The target is the head decoration protein from Alphaproteobacteria.

Target sequence: MGIVFQEGRHAGEFLVSEGNGNIARETGTIKAGVGHLEAGAVLGQITADKTFVPVNPDATDGSQTAKAILFAGVNATTTAQRATLMVRLCEVNAEALVWPSGTTGAEIAAALAQLADHFIIAR

Starting nanobody, numbered sequentially along the chain: QVQLQESGGGLVQAGGSLRLSCAGSGRTLSDYYMAWFRQAPGKEREFVSSISSGSGTTVYRDSVKGRFTIARDNAANAVYLQMNSLKPEDTAVYYCAAIPLPGFNVYWGQGTQVTVSS

Co-folded model of the target and the binder:
């Protein structure tokens, strides 16, 4: 029996360009319990505790609004994880972004518009 | 090519207010995503606030929400940062940035010093 390697998404694979001067990225906290997130995951922020989770268009806790994109994969199954987030001033490959299962095309379009308010532009 | 000139910095006591101005020349600023960044000695430049070119949507660093207001004045070809309830930790050189698409070649001003004494 051989080892099956499932190649995961590489850090920053979705990134086309970013503003010079190290101004596009910040460190944020991924909420404990969200599981394994891949590079390119689109995130919203919980208003109450400022943690990031996969964007959830049906939520009312702040996470319904797309605000960031995960730079490199993390495993936040049991503990919260500090992570590098793309938070502004970058171009991204729309096809390389990662969405929660069942996210509709209309929900994707709305989230991309929300990211554009931070000058995160999907192409 | 756009050129940016910041003004309005100075020395102010904690709790005071300042209004920073960023005047544009060479190009109209209404076409640009405009932002303020700041840099304290020994620290990296950090985001403060931004205003989009189209919708005028504003974004603020959490530590300045409710205290700072960014505004665009297209007639004056300028953006402003109204800074209220200033704290010593707001002390920094404040930079205006104009960000075009595509390519994200940021145009920076030369900065204006803000010093907040306790």
């Amino acid at each position: 029996m051989g080892i099956v390697f499932q190649e995961g998404r590489h850090a920053g694979e979705f990134l086309v360009s970013e503003g010079n001067g190290n101004i596009a990225r910040e460190t944020g906290t991924i909420k404990a319990g969200v599981g394994h997130l891949e590079a390119g995951a689109v995130l919203g922020q919980i208003t109450a505790d400022k943690t990031f989770v996969p964007v959830n268009p049906d939520a009312t806790d702040g996470s319904q609004t797309a605000k960031a994109i995960l730079f490199a994969g993390v495993n936040a199954t049991t503990t919260a994880q500090r992570a590098t987030l793309m938070v502004r001033l970058c171009e991204v490959n729309a096809e390389a972004l990662v969405w929660p299962s069942g996210t509709t095309g209309a929900e994707i379009a709305a989230a991309l518009a929300q990211l554009a308010d931070h000058f995160i532009i999907a192409r | 090519q756009v050129q940016l000139q910041e003004s309005g910095g100075g020395l102010v006591q904690a709790g005071g207010s300042l209004r920073l101005s960023c005047a544009g020349s060479g190009r109209t600023l209404s076409d640009y995503y405009m932002a303020w960044f700041r840099q304290a000695p020994g620290k990296e430049r950090e985001f403060v606030s931004s205003i989009s070119s189209g919708s005028g949507t504003t974004v603020y660093r959490d530590s300045v929400k409710g205290r700072f207001t960014i505004a665009r004045d297209n007639a004056a070809n300028a953006v402003y940062l109204q800074m209220n309830s200033l704290k010593p930790e707001d002390t920094a050189v404040y930079y205006c940035a104009a960000i075009p698409l595509p390519g994200f070649n940021v145009y920076w001003g030369q900065g204006t010093q803000v010093t907040v004494s306790s």

All structures and effects on binding described here are computed, and none has been tested experimentally.

The first round mutates the binder from T to D at position 57, L to T at 101, P to R at 102 and V to L at 106. Afterward, predicted affinity is lower. In the starting design, T57 in CDR2 rests against target D117, while in CDR3, L101 meets target F119, P102 grazes target E91 and the V106 backbone hydrogen-bonds to target N20. The variant cannot be placed reliably, so repulsion between the new aspartate and target D117 is only a possibility. The mutations are dropped.

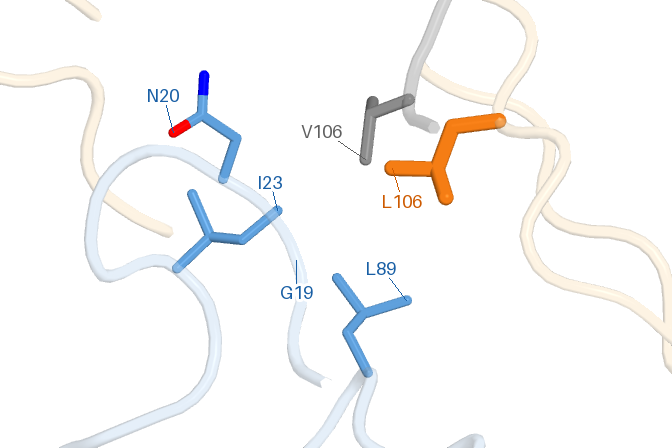
V to L at position 106, with the old side chain gray, the new one orange and target G19, N20, I23 and L89 blue. Only one of the repeated predictions is pictured each time, with dashes for its possible hydrogen bonds; the discussion ignores those that don't recur across predictions.

As a result of Y to N at position 33 and F to K at 104, some predicted affinity is lost. Y33 in CDR1 and F104 in CDR3 both lie against target L89 and F119, and F104 also reaches target E18, G19, C90 and E91. Taking two rings off this hydrophobic patch at once may be the cost, though no dependable model of the complex emerges. The starting design stays.

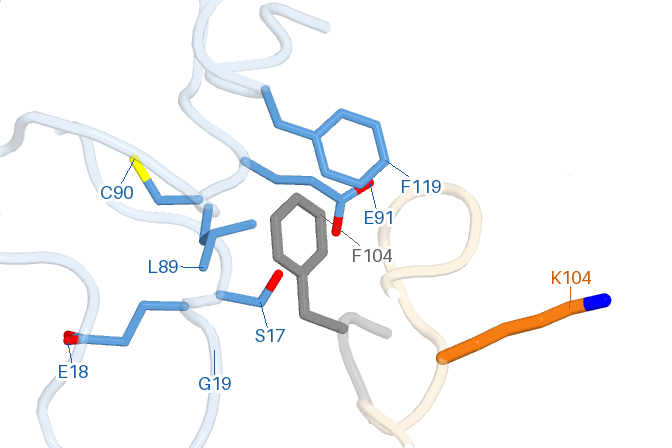
F to K at position 104, overlaid on the earlier pose near target L89, C90 and F119.

A variant with I to L at position 99 and F to Y at 104, both in CDR3, is predicted to bind about as well as the best design so far. Leucine keeps the contacts with target L89 and F119, but tyrosine makes no lasting contact. Binder L101 leaves target F119 as P102 settles against target C90, E91 and F119, which may compensate. Neither mutation is kept.

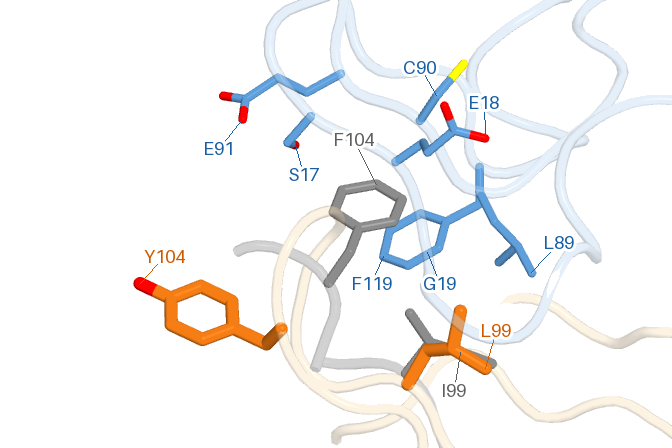
F to Y at position 104 and I to L at 99, with target L89, C90, E91 and F119.

Under Y to M at position 33, T to K at 57, I to Q at 99 and F to W at 104, predicted affinity goes down. Three of the original side chains cover target L89 and F119, and polar glutamine may suit that surface poorly. With four mutations and an uncertain pose, none can be singled out, and all are discarded.

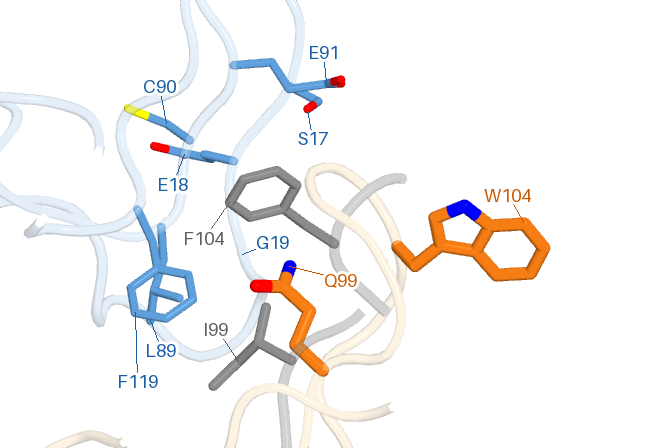
F to W at position 104 and I to Q at 99, near target G19, L89 and F119.

With Y to Q at position 33 and I to W at 99, the nanobody is expected to bind more loosely. Both original residues touch target L89 and F119. One position loses its ring while the other gains considerable bulk, perhaps spoiling the fit, but the new contacts cannot be modeled with confidence. The starting design stands.

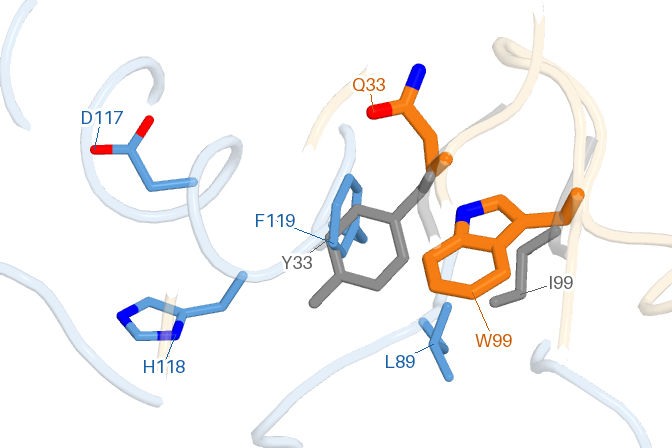
Y to Q at position 33 and I to W at 99, with target L89, D117, H118 and F119.

Mutating Y to W at position 33 and F to N at 104 seems to help predicted binding greatly. Tryptophan holds target L89 and F119 with a broader ring, while asparagine only brushes target G19 and N20. Binder L101 loses target F119, but P102 gains contacts with target L89 and C90 and a backbone-to-backbone hydrogen bond with target G19. The larger ring and the rearranged loop contacts could both contribute. Both mutations are carried forward.

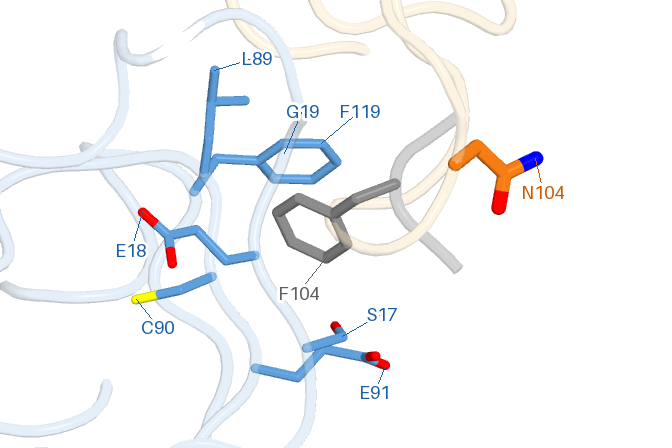
F to N at position 104, beside target G19, L89, C90 and F119.

After P to A at position 102 and N to T at 105, predicted affinity is far lower. In the best design so far, P102 nestles against target L89, C90, E91, F119 and I121, and N105 hydrogen-bonds to target N20. Alanine offers less surface and less backbone restraint, and threonine may not reproduce the hydrogen bond. Either could matter, but the variant has no reliable pose. It is set aside.

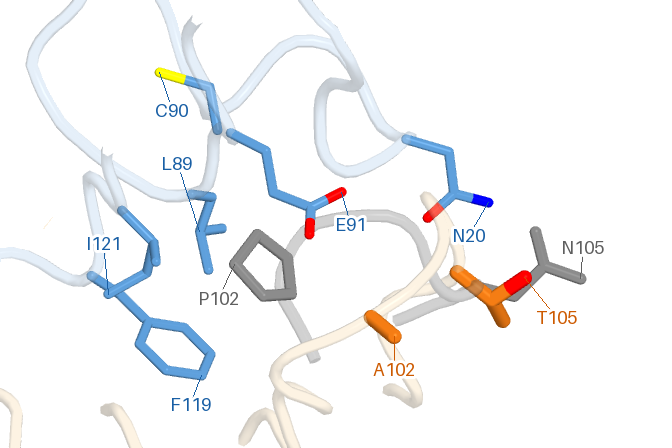
P to A at position 102 and N to T at 105, overlaid on the earlier pose with target N20, L89, F119 and I121.

As a result of I to V at position 99, predicted affinity is gained. Isoleucine here touches target F119, whereas valine meets both target L89 and F119. Valine is one carbon smaller but still branched and hydrophobic, which probably lets the loop seat more snugly. V99 is kept.

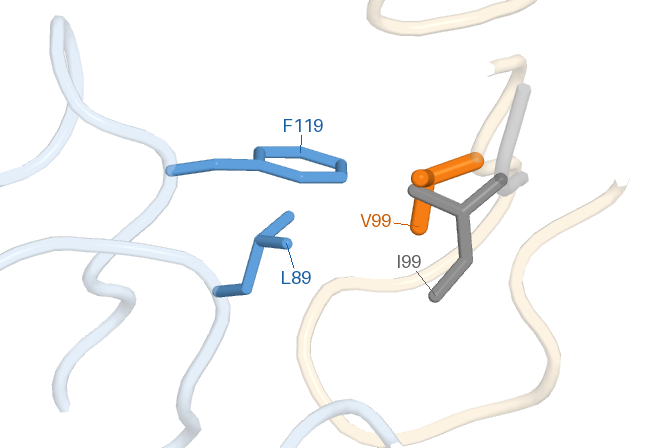
I to V at position 99, with target L89 and F119.

The variant with Y in place of V at position 99 is compared with the best design so far, and its predicted binding is far worse. Tyrosine retains target L89 and F119 and adds target G19, and binder L101 and N104 also pick up contacts. However, P102 loses target L89, C90 and E91. The large ring may push the loop out of a better arrangement, so new contacts need not mean improvement. V99 stays.

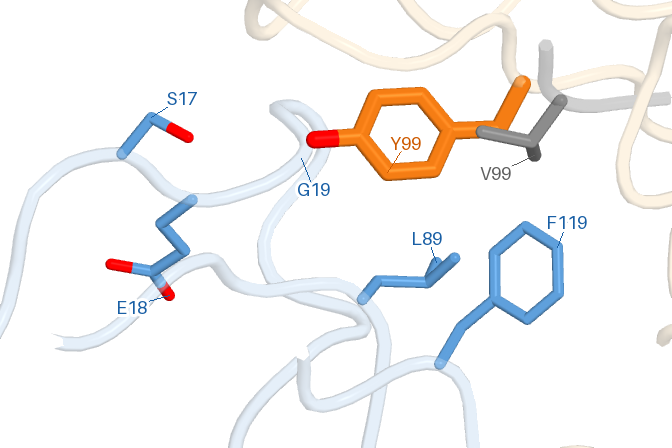
V to Y at position 99, near target G19, L89 and F119.

Under W to Y at position 33, L to G at 101, G to Q at 103 and N to D at 104, predicted affinity goes down. Y33 keeps target L89 and F119 and adds target H118, and Q103 hydrogen-bonds to target E91, while G101 and D104 make little or no contact. P102 loses target L89, and V106 loses its hydrogen bond to target N20. These losses or the smaller ring may outweigh the gains, and the set is dropped.

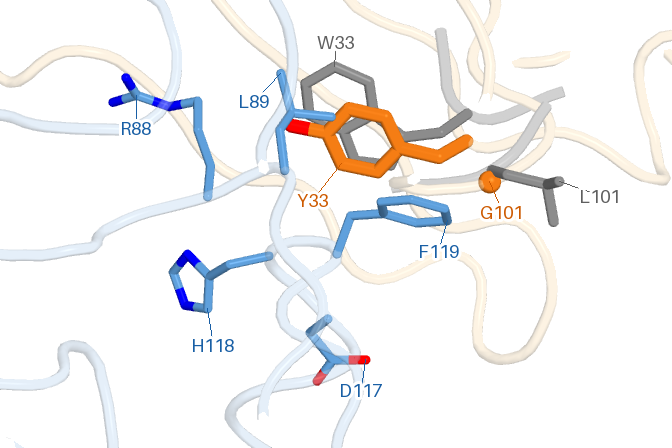
W to Y at position 33 and L to G at 101, with target L89, H118 and F119.

With V to S at position 59, the nanobody is predicted to bind more loosely. This CDR2 valine leans on target H118, which the smaller, polar serine hardly reaches. Binder S55 and T57 gain hydrogen bonds to target D117, but these apparently do not repay the lost nonpolar contact. V59 is retained.

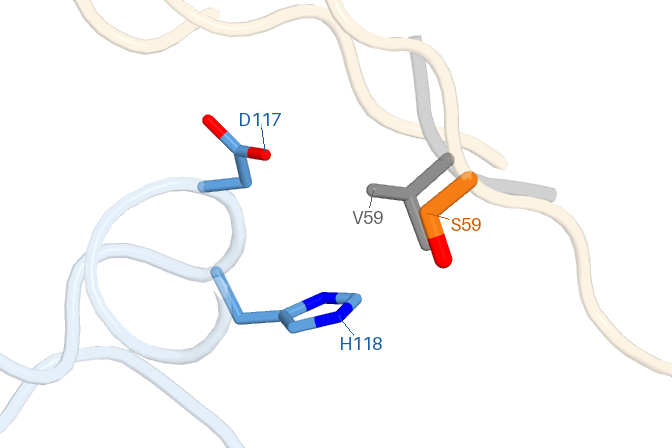
V to S at position 59, beside target D117 and H118.

Mutating P to K at position 100 and L to S at 101 seems to help predicted binding. Both CDR3 positions only skim target F119 before and after, so the contacts do not explain the gain. Both mutations join the best design so far.

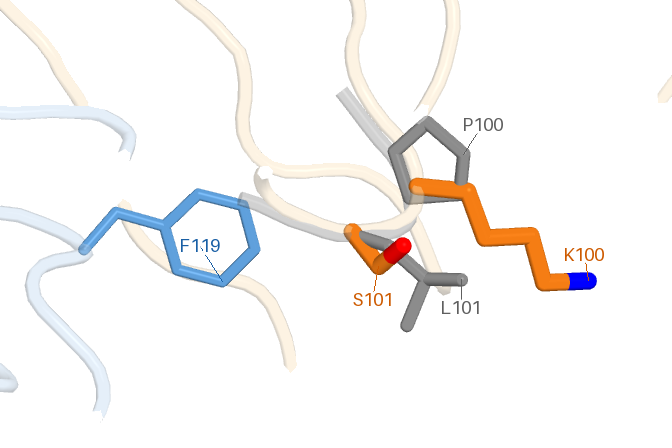
P to K at position 100 and L to S at 101, near target F119.

After T to L at position 57 and S to G at 101, modeled affinity is lower. Leucine still touches target D117 but has no hydroxyl to offer it, and glycine, only grazing target F119, may loosen CDR3. Binder W33 and S52 gain hydrogen bonds to target D117, yet P102 loses target L89, C90 and F119. The pair is rejected.

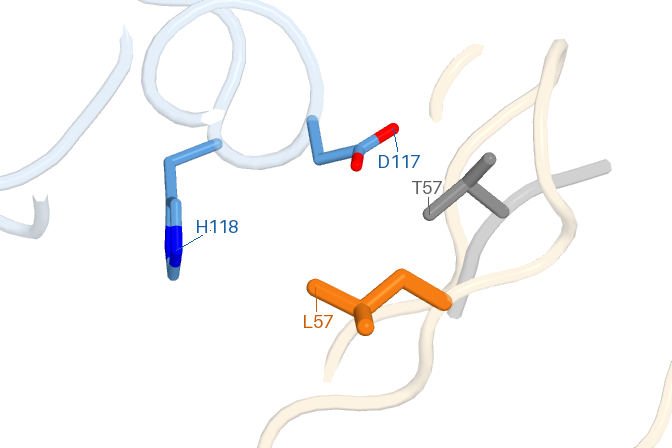
T to L at position 57, with target D117 and H118.

As a result of V to M at position 99 and N to S at 105, much predicted affinity is lost. Methionine still meets target L89 and F119, and position 105 stays marginal to target N20. Elsewhere, P102 loses target L89, and framework D62 loses its salt bridge to target K50. A longer side chain at 99 may again disturb the fit, although this round does not isolate it. Neither mutation is kept.

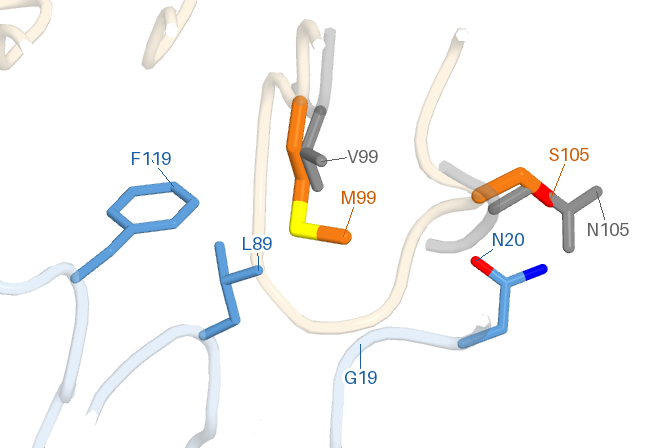
V to M at position 99 and N to S at 105, with target G19, N20, L89 and F119.

A variant carrying N to F at position 104 is judged about equivalent to the best design so far in predicted binding. Where asparagine has no stable contact, the ring reaches target L89, C90 and F119, and W33 gains contacts with target D117 and H118. But P102 gives up target L89 and C90, and V106 its bond to target N20. F104 and P102 appear to compete for the same surface. N104 stays.

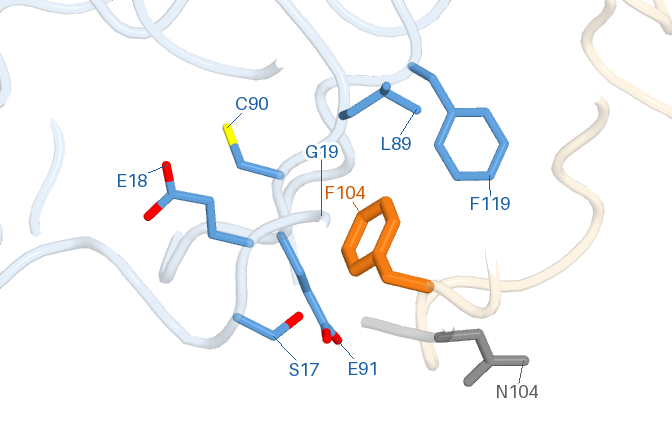
N to F at position 104, near target L89, C90 and F119.

Under G to R at position 103, predicted affinity holds roughly steady. Glycine only brushes target S17 and E91. Arginine forms a salt bridge with target E91 but also approaches positively charged target R123, so attraction and repulsion may cancel. Contacts elsewhere shift as in the previous round, and the mutation is not adopted.

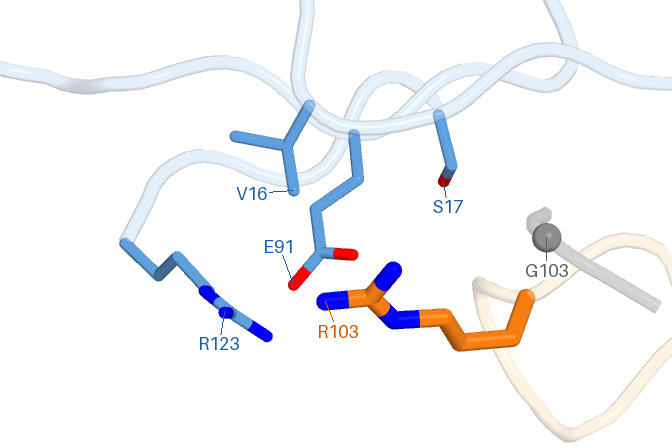
G to R at position 103, with target V16, S17, E91 and R123.

With M to I at position 34, G to F at 54, N to F at 104 and N to M at 105, the nanobody is predicted to bind more tightly. The pose shifts, and F54 in CDR2 lies against target A116, F119 and I121, where glycine makes no lasting contact. F104 covers target E18, G19, L89, C90, E91 and F119, partly replacing P102, and W33 gains a hydrogen bond to the target D117 backbone. I34 and M105 have no steady partners on the target. Since F104 alone is about neutral, F54 is a plausible contributor, though it is not tested separately. All four are carried forward.

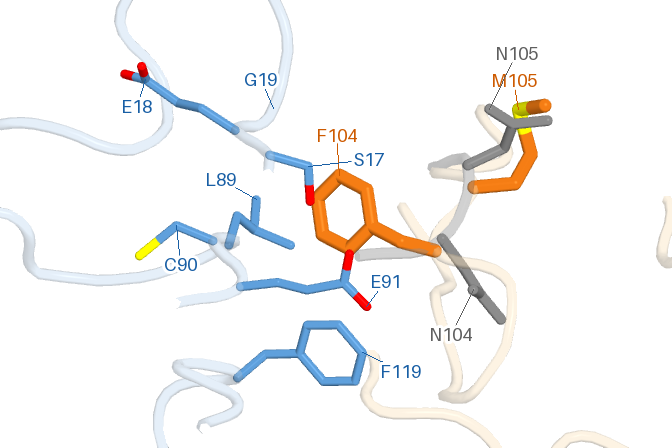
N to F at position 104 and N to M at 105, with the old binder overlaid on the new pose near target G19, L89, E91 and F119.

Mutating S to N at position 52 and S to L at 55 seems to hurt predicted binding severely. Both CDR2 serines hydrogen-bond to target D117. Asparagine bonds to the backbone of target A116 instead, and leucine finds no stable partner. W33 also loses its hold on target D117 and H118, and new contacts from binder V106 apparently cannot compensate. Small hydroxyl groups seem to suit this acidic site, and both serines stay.

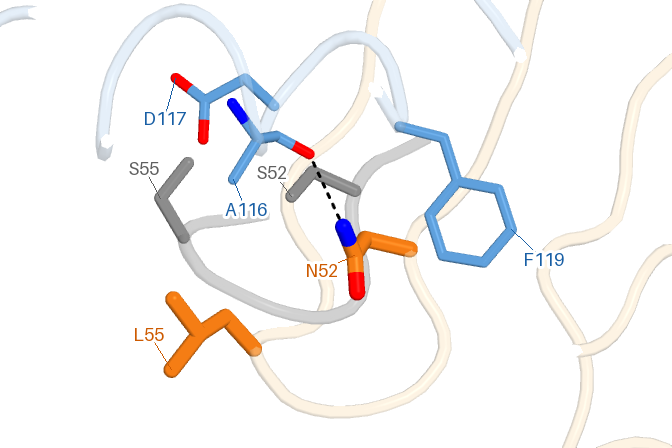
S to N at position 52 and S to L at 55, with target A116, D117 and F119.

The best design overall differs from the start by W33, I34, F54, V99, K100, S101 and M105. It is predicted to bind far better, and its interface is modeled with confidence.

Final sequence: QVQLQESGGGLVQAGGSLRLSCAGSGRTLSDYWIAWFRQAPGKEREFVSSISSFSGTTVYRDSVKGRFTIARDNAANAVYLQMNSLKPEDTAVYYCAAVKSPGFMVYWGQGTQVTVSS

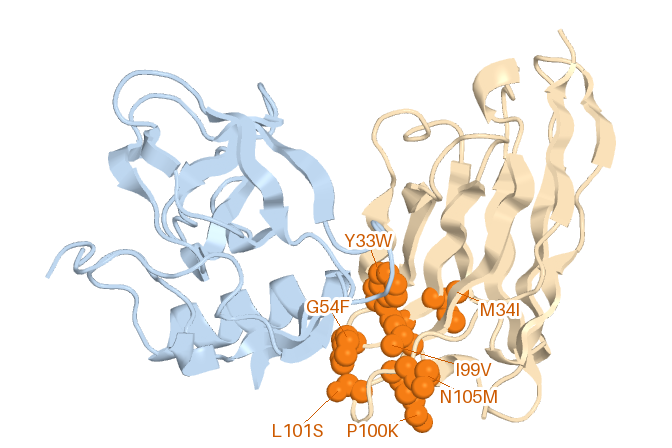
The final complex, with the target pale blue, the binder pale orange and side chains that differ from the start as orange spheres.

The predictions favor a binder that covers target L89 and F119 with hydrophobic side chains of suitable size. In the best design, these are tryptophan at 33, compact valine at 99 and phenylalanine at 104, with another phenylalanine at 54 extending the cover to target A116 and I121. Position 104 can also be asparagine when P102 takes over its surface.

Around that core, the models favor the hydroxyl-bearing S52, S55 and T57 at target D117, and nonpolar V59 against target H118. Framework F37, F47 and W108 cover target I23 and R88, and D62 pairs with target K50, though none of these binder positions is varied here. The predictions argue against a bulky side chain at 99, serine at 59, replacing the serines at 52 and 55 together, removing both rings at 33 and 104, or giving up P102 together with N105 while they anchor the loop.